# Side-chain substitutions in a minibinder against Mu-like prophage protein gp36

The target was Mu-like prophage protein gp36 from *Akkermansia*, possibly a single domain of it.

Target sequence: MWEPLTEDVLNQVLNAGELASVTRDRAQVQPDPIPGILAETAATIRSRIASGGRTKLQGGPDCIPGELMAEAGAIVRYRVLVRFALAMTEERVGEWKHANEVLRELSSGSYVIADDASGKTPSPHYSGRPPRWGMSRHGGVM

Starting minibinder: SDAELEFLRVPLDGLEAIDAGEDTEDARVLRNMLADSDLDYLRANRDAFRRRYERLARERAAR

In silico complex, binder last:
Amino acid sequence: MWEPLTEDVLNQVLNAGELASVTRDRAQVQPDPIPGILAETAATIRSRIASGGRTKLQGGPDCIPGELMAEAGAIVRYRVLVRFALAMTEERVGEWKHANEVLRELSSGSYVIADDASGKTPSPHYSGRPPRWGMSRHGGVM
Amino acid sequence: SDAELEFLRVPLDGLEAIDAGEDTEDARVLRNMLADSDLDYLRANRDAFRRRYERLARERAAR
């Protein structure tokens, strides 16, 4: 099921103090950046799905697969933390990294959307090792 | 925290790489997670963002 990405996502990904800060600060900025952040996030996800070549886009330009709503929320939150000078926390780092990886997988077509009517089965095997997360053990802690 | 330092470092280093035309991991993260409007915001507010990073780095080093 594809669902619109709306401001309601902010209530799910920001705490009350952050929501209050965003509400106050967005009233002082023209234009309000929140609608653009939401529209651009949906457009990014939709563009990556189209580039992956597995799934037809559904719904209007604001609609994304419901199964990606958590990842969309993490992307929206990241953009909001940047734009409103809010702090990143340790608990959010994993969600941020996961959302980043999902966007890459959508673009490559390696992420299979569960509501895909095409029914295409991904190839499970390549010769050689698939890439693991690409940092060497001695590459530092970055 | 380490998360906050990385959150501040990645946009600063990534934006520098984007503007220099370099294909770094930081640049790829920013292109993946931010829109052009966010990058324009960071360009306009780079000094404020750098001051946040430097302040936090000093505070962490003092521990």

All structures and all effects of substitutions were inferred from computed models of the complex, not measured.

## 1. S37->D

The substitution S37->D was predicted to weaken binding. In the third helix of the parent (the best design so far), S37 hydrogen-bonded to target E40. Aspartate lost that bond and only grazed target R83, probably because a carboxylate cannot donate a hydrogen bond and is repelled by glutamate.

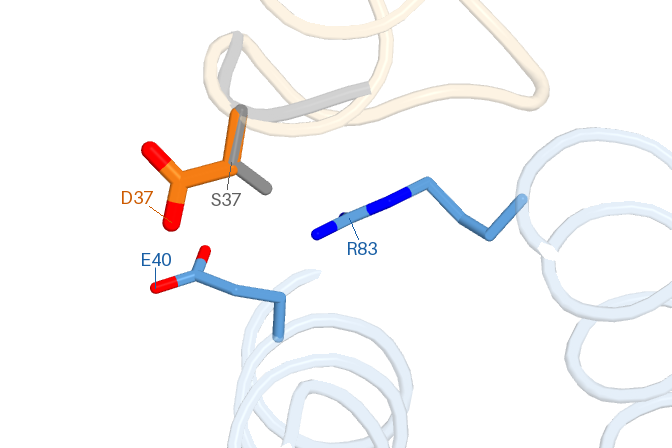
S37->D with target E40 and R83, showing the old side chain in gray, the new one in orange and target residues in blue. The close-ups each come from a single predicted structure, whose polar contacts are dashed; the text counts only contacts that most of the models share.

## 2. F7->L + Y41->L

This variant was predicted to bind far worse. F7, in the binder's first helix, had packed against target Y78, L81, V82 and M88, while Y41, in the third, lay against V82 and R83. No reliable pose emerged. Leucine may cover these surfaces less well than a ring, though neither substitution was isolated.

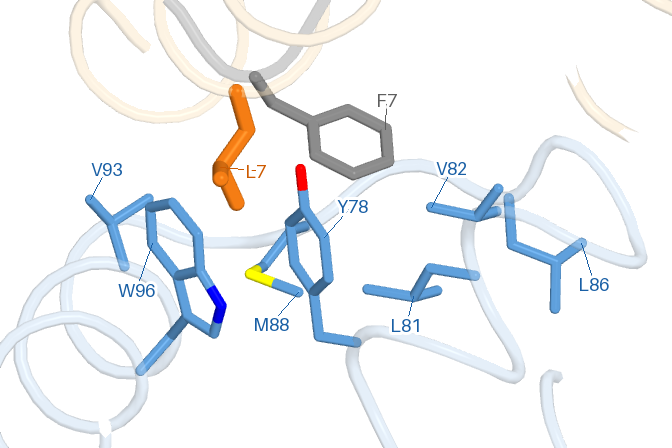
F7->L with target Y78, L81, V82, M88 and nearby residues.

## 3. R52->K

R52->K was predicted to destabilize the complex. From the third helix, arginine had packed on target A85 and hydrogen-bonded to the backbone of L86. Lysine kept the charge but scarcely reached A85, suggesting that charge alone did not hold this target loop. The backbone of binder M33 also lost a hydrogen bond to target R79.

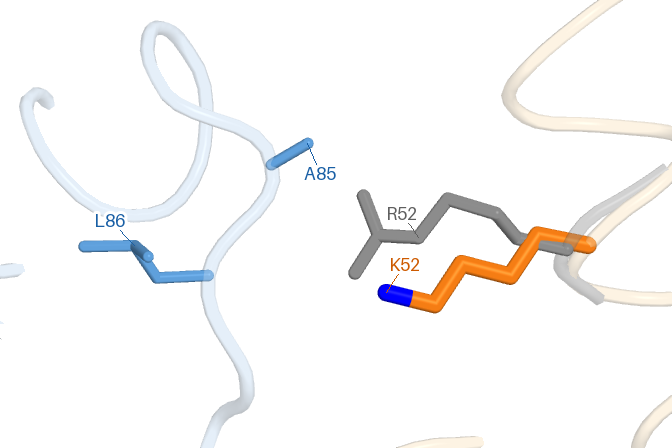
R52->K with target A85 and L86.

## 4. F7->Y

With F7->Y, predicted binding was much worse. Tyrosine retained contact with target Y78, V82 and M88 but lost L81, and the backbone of binder A3 lost its hydrogen bond to target E90. The added hydroxyl probably fitted poorly in this hydrophobic patch and displaced the first helix.

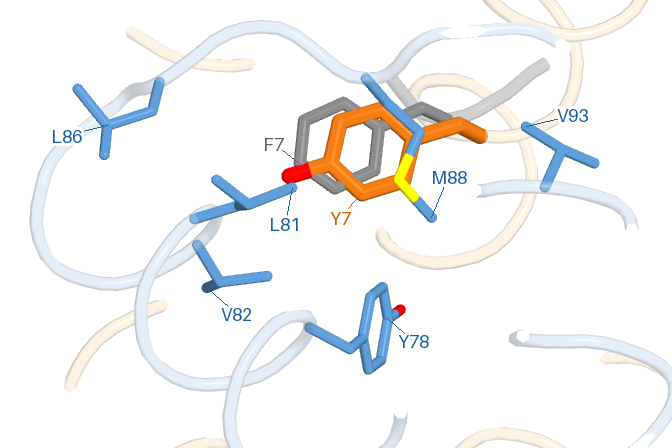
F7->Y with target Y78, L81, V82, M88 and nearby residues.

## 5. A3->L

The A3->L variant was predicted to bind worse. Alanine had sat against target E90 and hydrogen-bonded to it through the backbone. Leucine packed on target V93 instead, while binder F7 gained target W96 but lost V82. The extra bulk appeared to shift the first helix, and the new packing did not compensate.

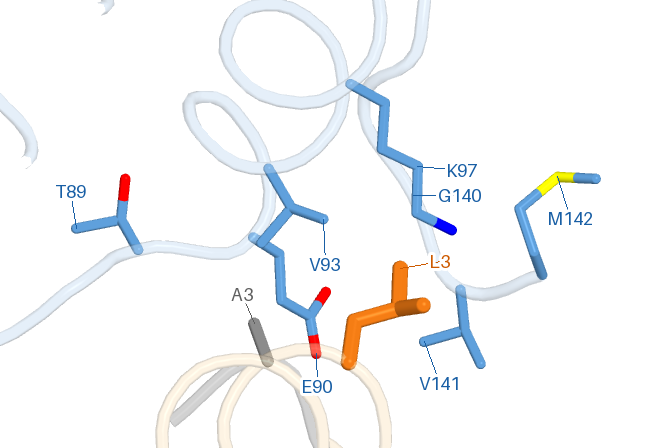
A3->L with target T89, E90, V93 and nearby residues.

## 6. L30->F

L30->F was predicted to destabilize the complex severely. This second-helix leucine had made only marginal contact with target Y78, and the variant could not be placed with confidence. So slight a contact does not explain the result, although the ring may have disrupted the binder's own packing.

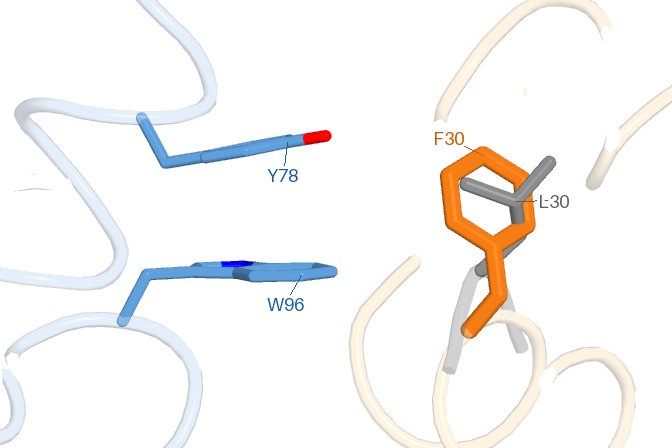
L30->F with target Y78 and W96.

## 7. R28->E

R28->E was predicted to stabilize the complex, and the variant became the parent. In the second helix, R28 had placed a positive charge close to target R104, whereas glutamate formed a salt bridge with it. Turning repulsion into attraction apparently outweighed the loss of packing between binder N32 and target L103, and between binder M33 and target A99.

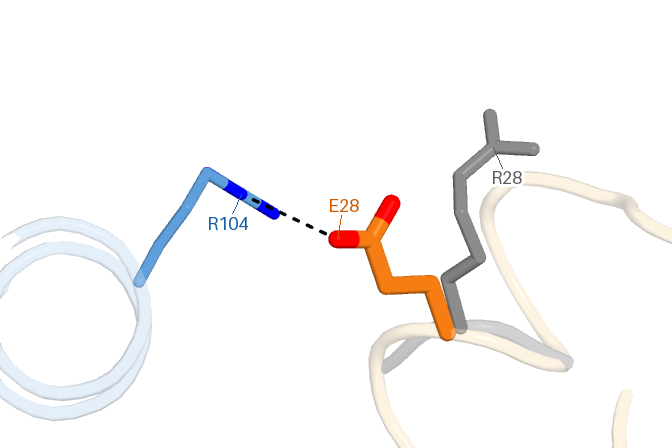
R28->E with target R104.

## 8. A35->P + Y41->W

Together, these substitutions were predicted to bind far worse than the parent. Loop residue A35 had rested on target E40, and Y41 on V82 and R83, but the variant had no dependable pose. Proline could have constrained the loop, or tryptophan could have crowded the interface.

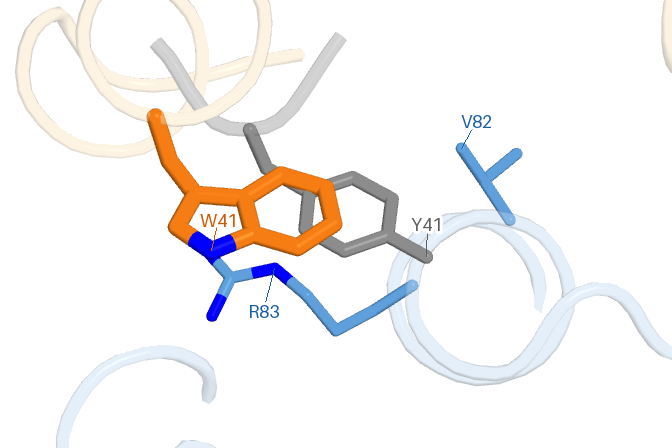
Y41->W with target V82 and R83.

## 9. E28->D + M33->I

This pair was predicted to destabilize the complex substantially. The shorter aspartate formed a salt bridge with target R48 instead of R104. At the end of the second helix, isoleucine kept methionine's contacts with target Y78 and W96 but lost I75 and N100. Both positions may need the longer side chain, although their contributions were not separated.

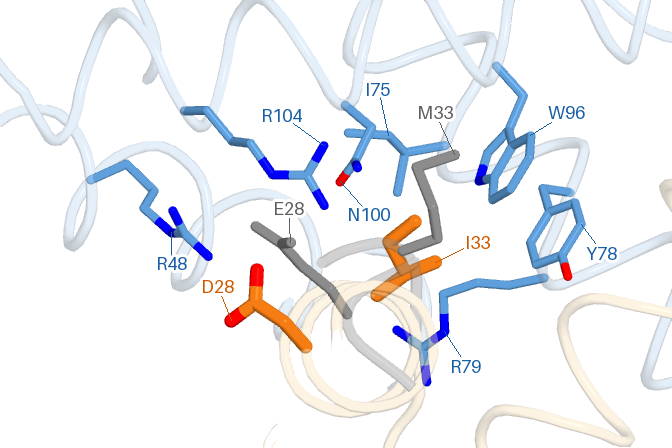
E28->D + M33->I with target R48, I75, Y78, W96, N100 and R104.

## 10. V10->T

Predicted binding fell sharply with V10->T. Valine, in the first helix, had only brushed target Y78. Threonine made no stable target contact, and binder A3 lost its backbone hydrogen bond to target E90. Because the side chains are similar in shape, added polarity was the likelier cause, perhaps through weaker packing within the binder.

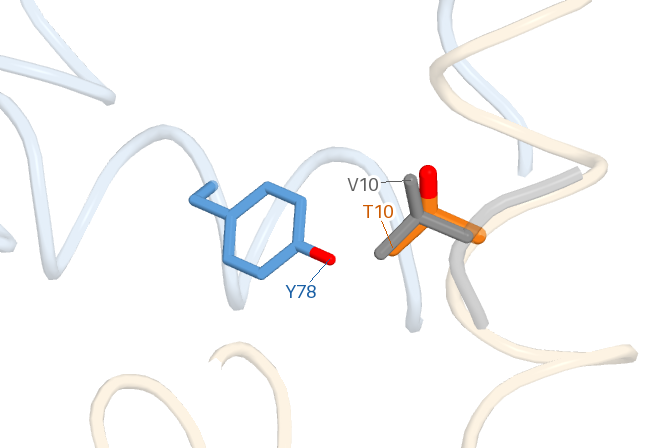
V10->T with target Y78.

## 11. E4->L + L30->E

The variant was predicted to bind much worse. Position 4 moved from target A87 to M88, and E30 gained packing and a hydrogen bond with target Y78. However, the bond between binder A3 and target E90 disappeared, as did the packing of binder N32 on target N100. Partly burying a charge at position 30 may have cost more than the new bond returned, but E4->L could also have contributed.

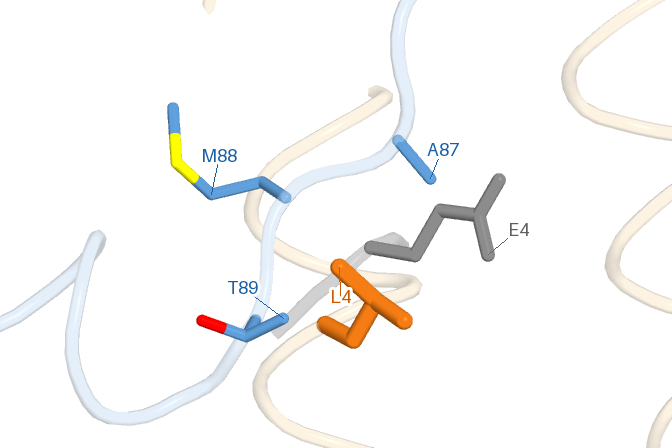
E4->L with target A87, M88 and T89.

## 12. Y41->R

Y41->R was predicted to destabilize the complex greatly. Tyrosine had packed on target V82 and R83 and hydrogen-bonded to the R83 backbone. Arginine still touched R83 but lost both the bond and the V82 contact, and it brought like charges together. Repulsion and reduced hydrophobic coverage plausibly acted in concert.

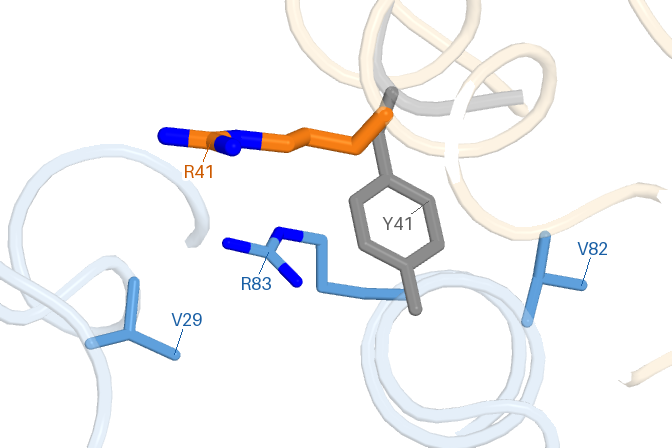
Y41->R with target V29, V82 and R83.

## 13. P11->N + Y41->F

This combination was predicted to bind better and was carried forward as the parent. P11, in the first helix, had hardly met target Y78, whereas asparagine packed against it and formed a hydrogen bond. Removing proline may also have relaxed the helix: binder D2 gained a backbone hydrogen bond to target E90, and A3 gained packing on M88 and T89.

F41 retained the packing on target V82 and R83 without tyrosine's hydrogen bond, so the hydroxyl appeared dispensable in this background. The improvement could not be assigned to either substitution alone.

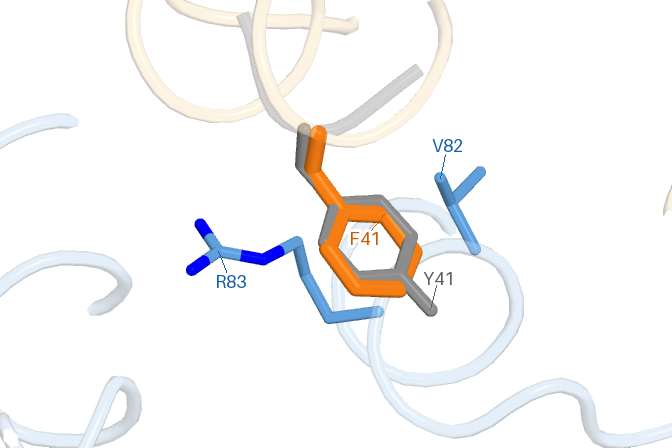
Y41->F with target V82 and R83.

## 14. R52->H

R52->H left predicted binding essentially unchanged, and the parent was retained. Histidine made no persistent target contact, giving up arginine's packing on target A85. In this parent, R52 already lacked the hydrogen bond to target L86, which may explain why replacing it mattered less than in variant 3.

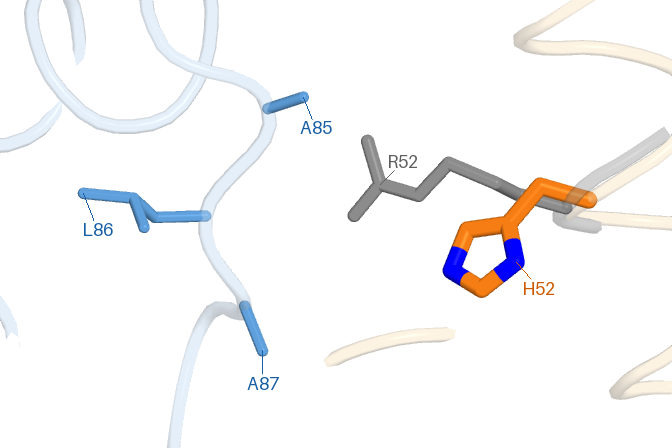
R52->H with target A85, L86 and A87.

## 15. E4->F + L34->I

The complex was predicted to be less stable with these substitutions. F4 still packed on target A87, and I34, in the loop after the second helix, still met Y78 and R79. Binder D38 lost its packing on target R79, but the otherwise similar contacts offered little explanation.

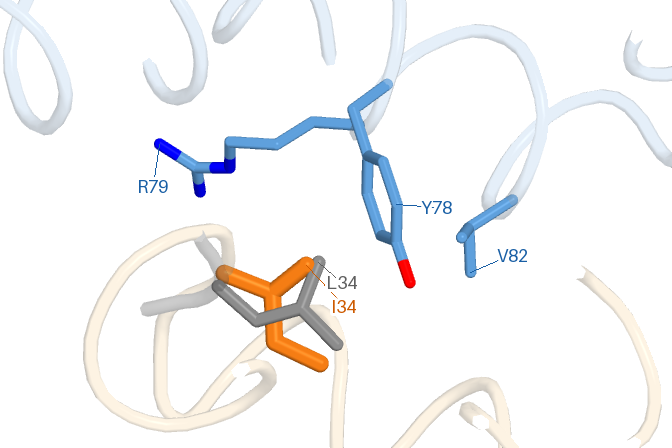
L34->I with target Y78, R79 and V82.

## 16. L30->I + S37->G

This variant was predicted to bind worse. Isoleucine, like leucine, only skimmed target Y78, while glycine removed the hydrogen bond to target E40. Binder D2 also lost its bond to target E90, and A3 left M88 and T89 for V93. Losing the serine hydroxyl was a plausible cause, consistent with variant 1, although L30->I was not tested separately.

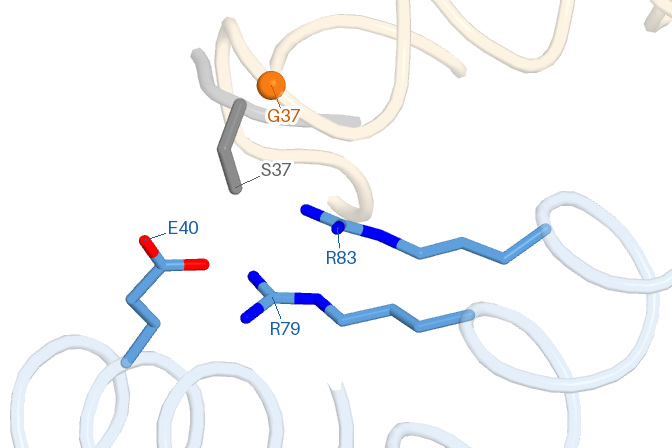
S37->G with target E40, R79 and R83.

## 17. G14->A

G14->A was predicted to destabilize the complex profoundly. This first-helix glycine had no steady contact with the target, yet adding a methyl group left no credible pose. Interface contacts did not account for this; tight packing within the binder may have required glycine.

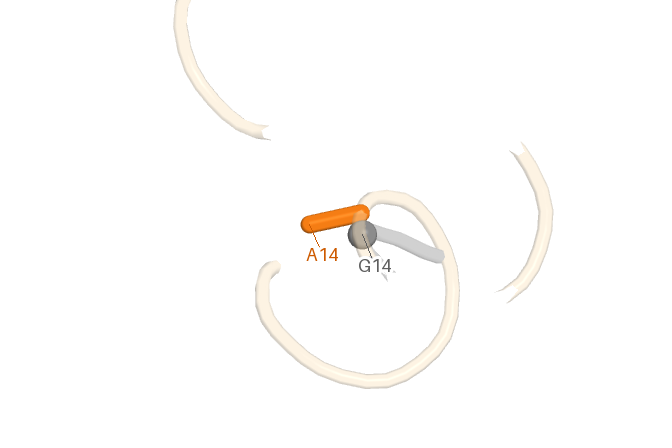
G14->A laid onto the parent's pose, with no target residue close enough to be drawn.

## The best design and the preferences of gp36

Variant 13 was the best design overall, carrying P11->N + R28->E + Y41->F. It was predicted to bind far better than the starting minibinder, with a confidently modelled interface.

Final sequence: SDAELEFLRVNLDGLEAIDAGEDTEDAEVLRNMLADSDLDFLRANRDAFRRRYERLARERAAR

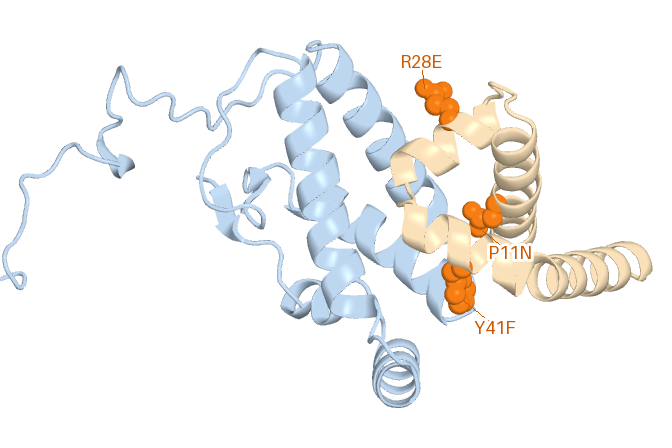
The final complex, with the target in pale blue, the binder in pale orange and side chains that differ from the start as orange spheres.

The predictions favored a hydrophobic center, with binder F7 on target Y78, L81, V82 and M88, and an uncharged aromatic ring at binder position 41 on target V82 and R83. Binder M33 spanned target I75, Y78, W96, A99 and N100, while a small residue at position 3 suited the approach of the first helix to target E90.

Around this center, the models favored complementary polar groups: glutamate at binder position 28 facing target R104, and serine at 37 facing E40. The best design also paired binder N11 with target Y78, N32 with R48 and N100, D38 with R79 and R83, and E6 with K97, although these were not tested individually.

The predictions disfavored like charges opposite target E40, R83 or R104, a hydroxyl on the ring at binder position 7, and leucine at position 3. They also favored keeping binder V10, L30 and G14, which had little or no contact with the target but may have maintained the shape that presented the interface.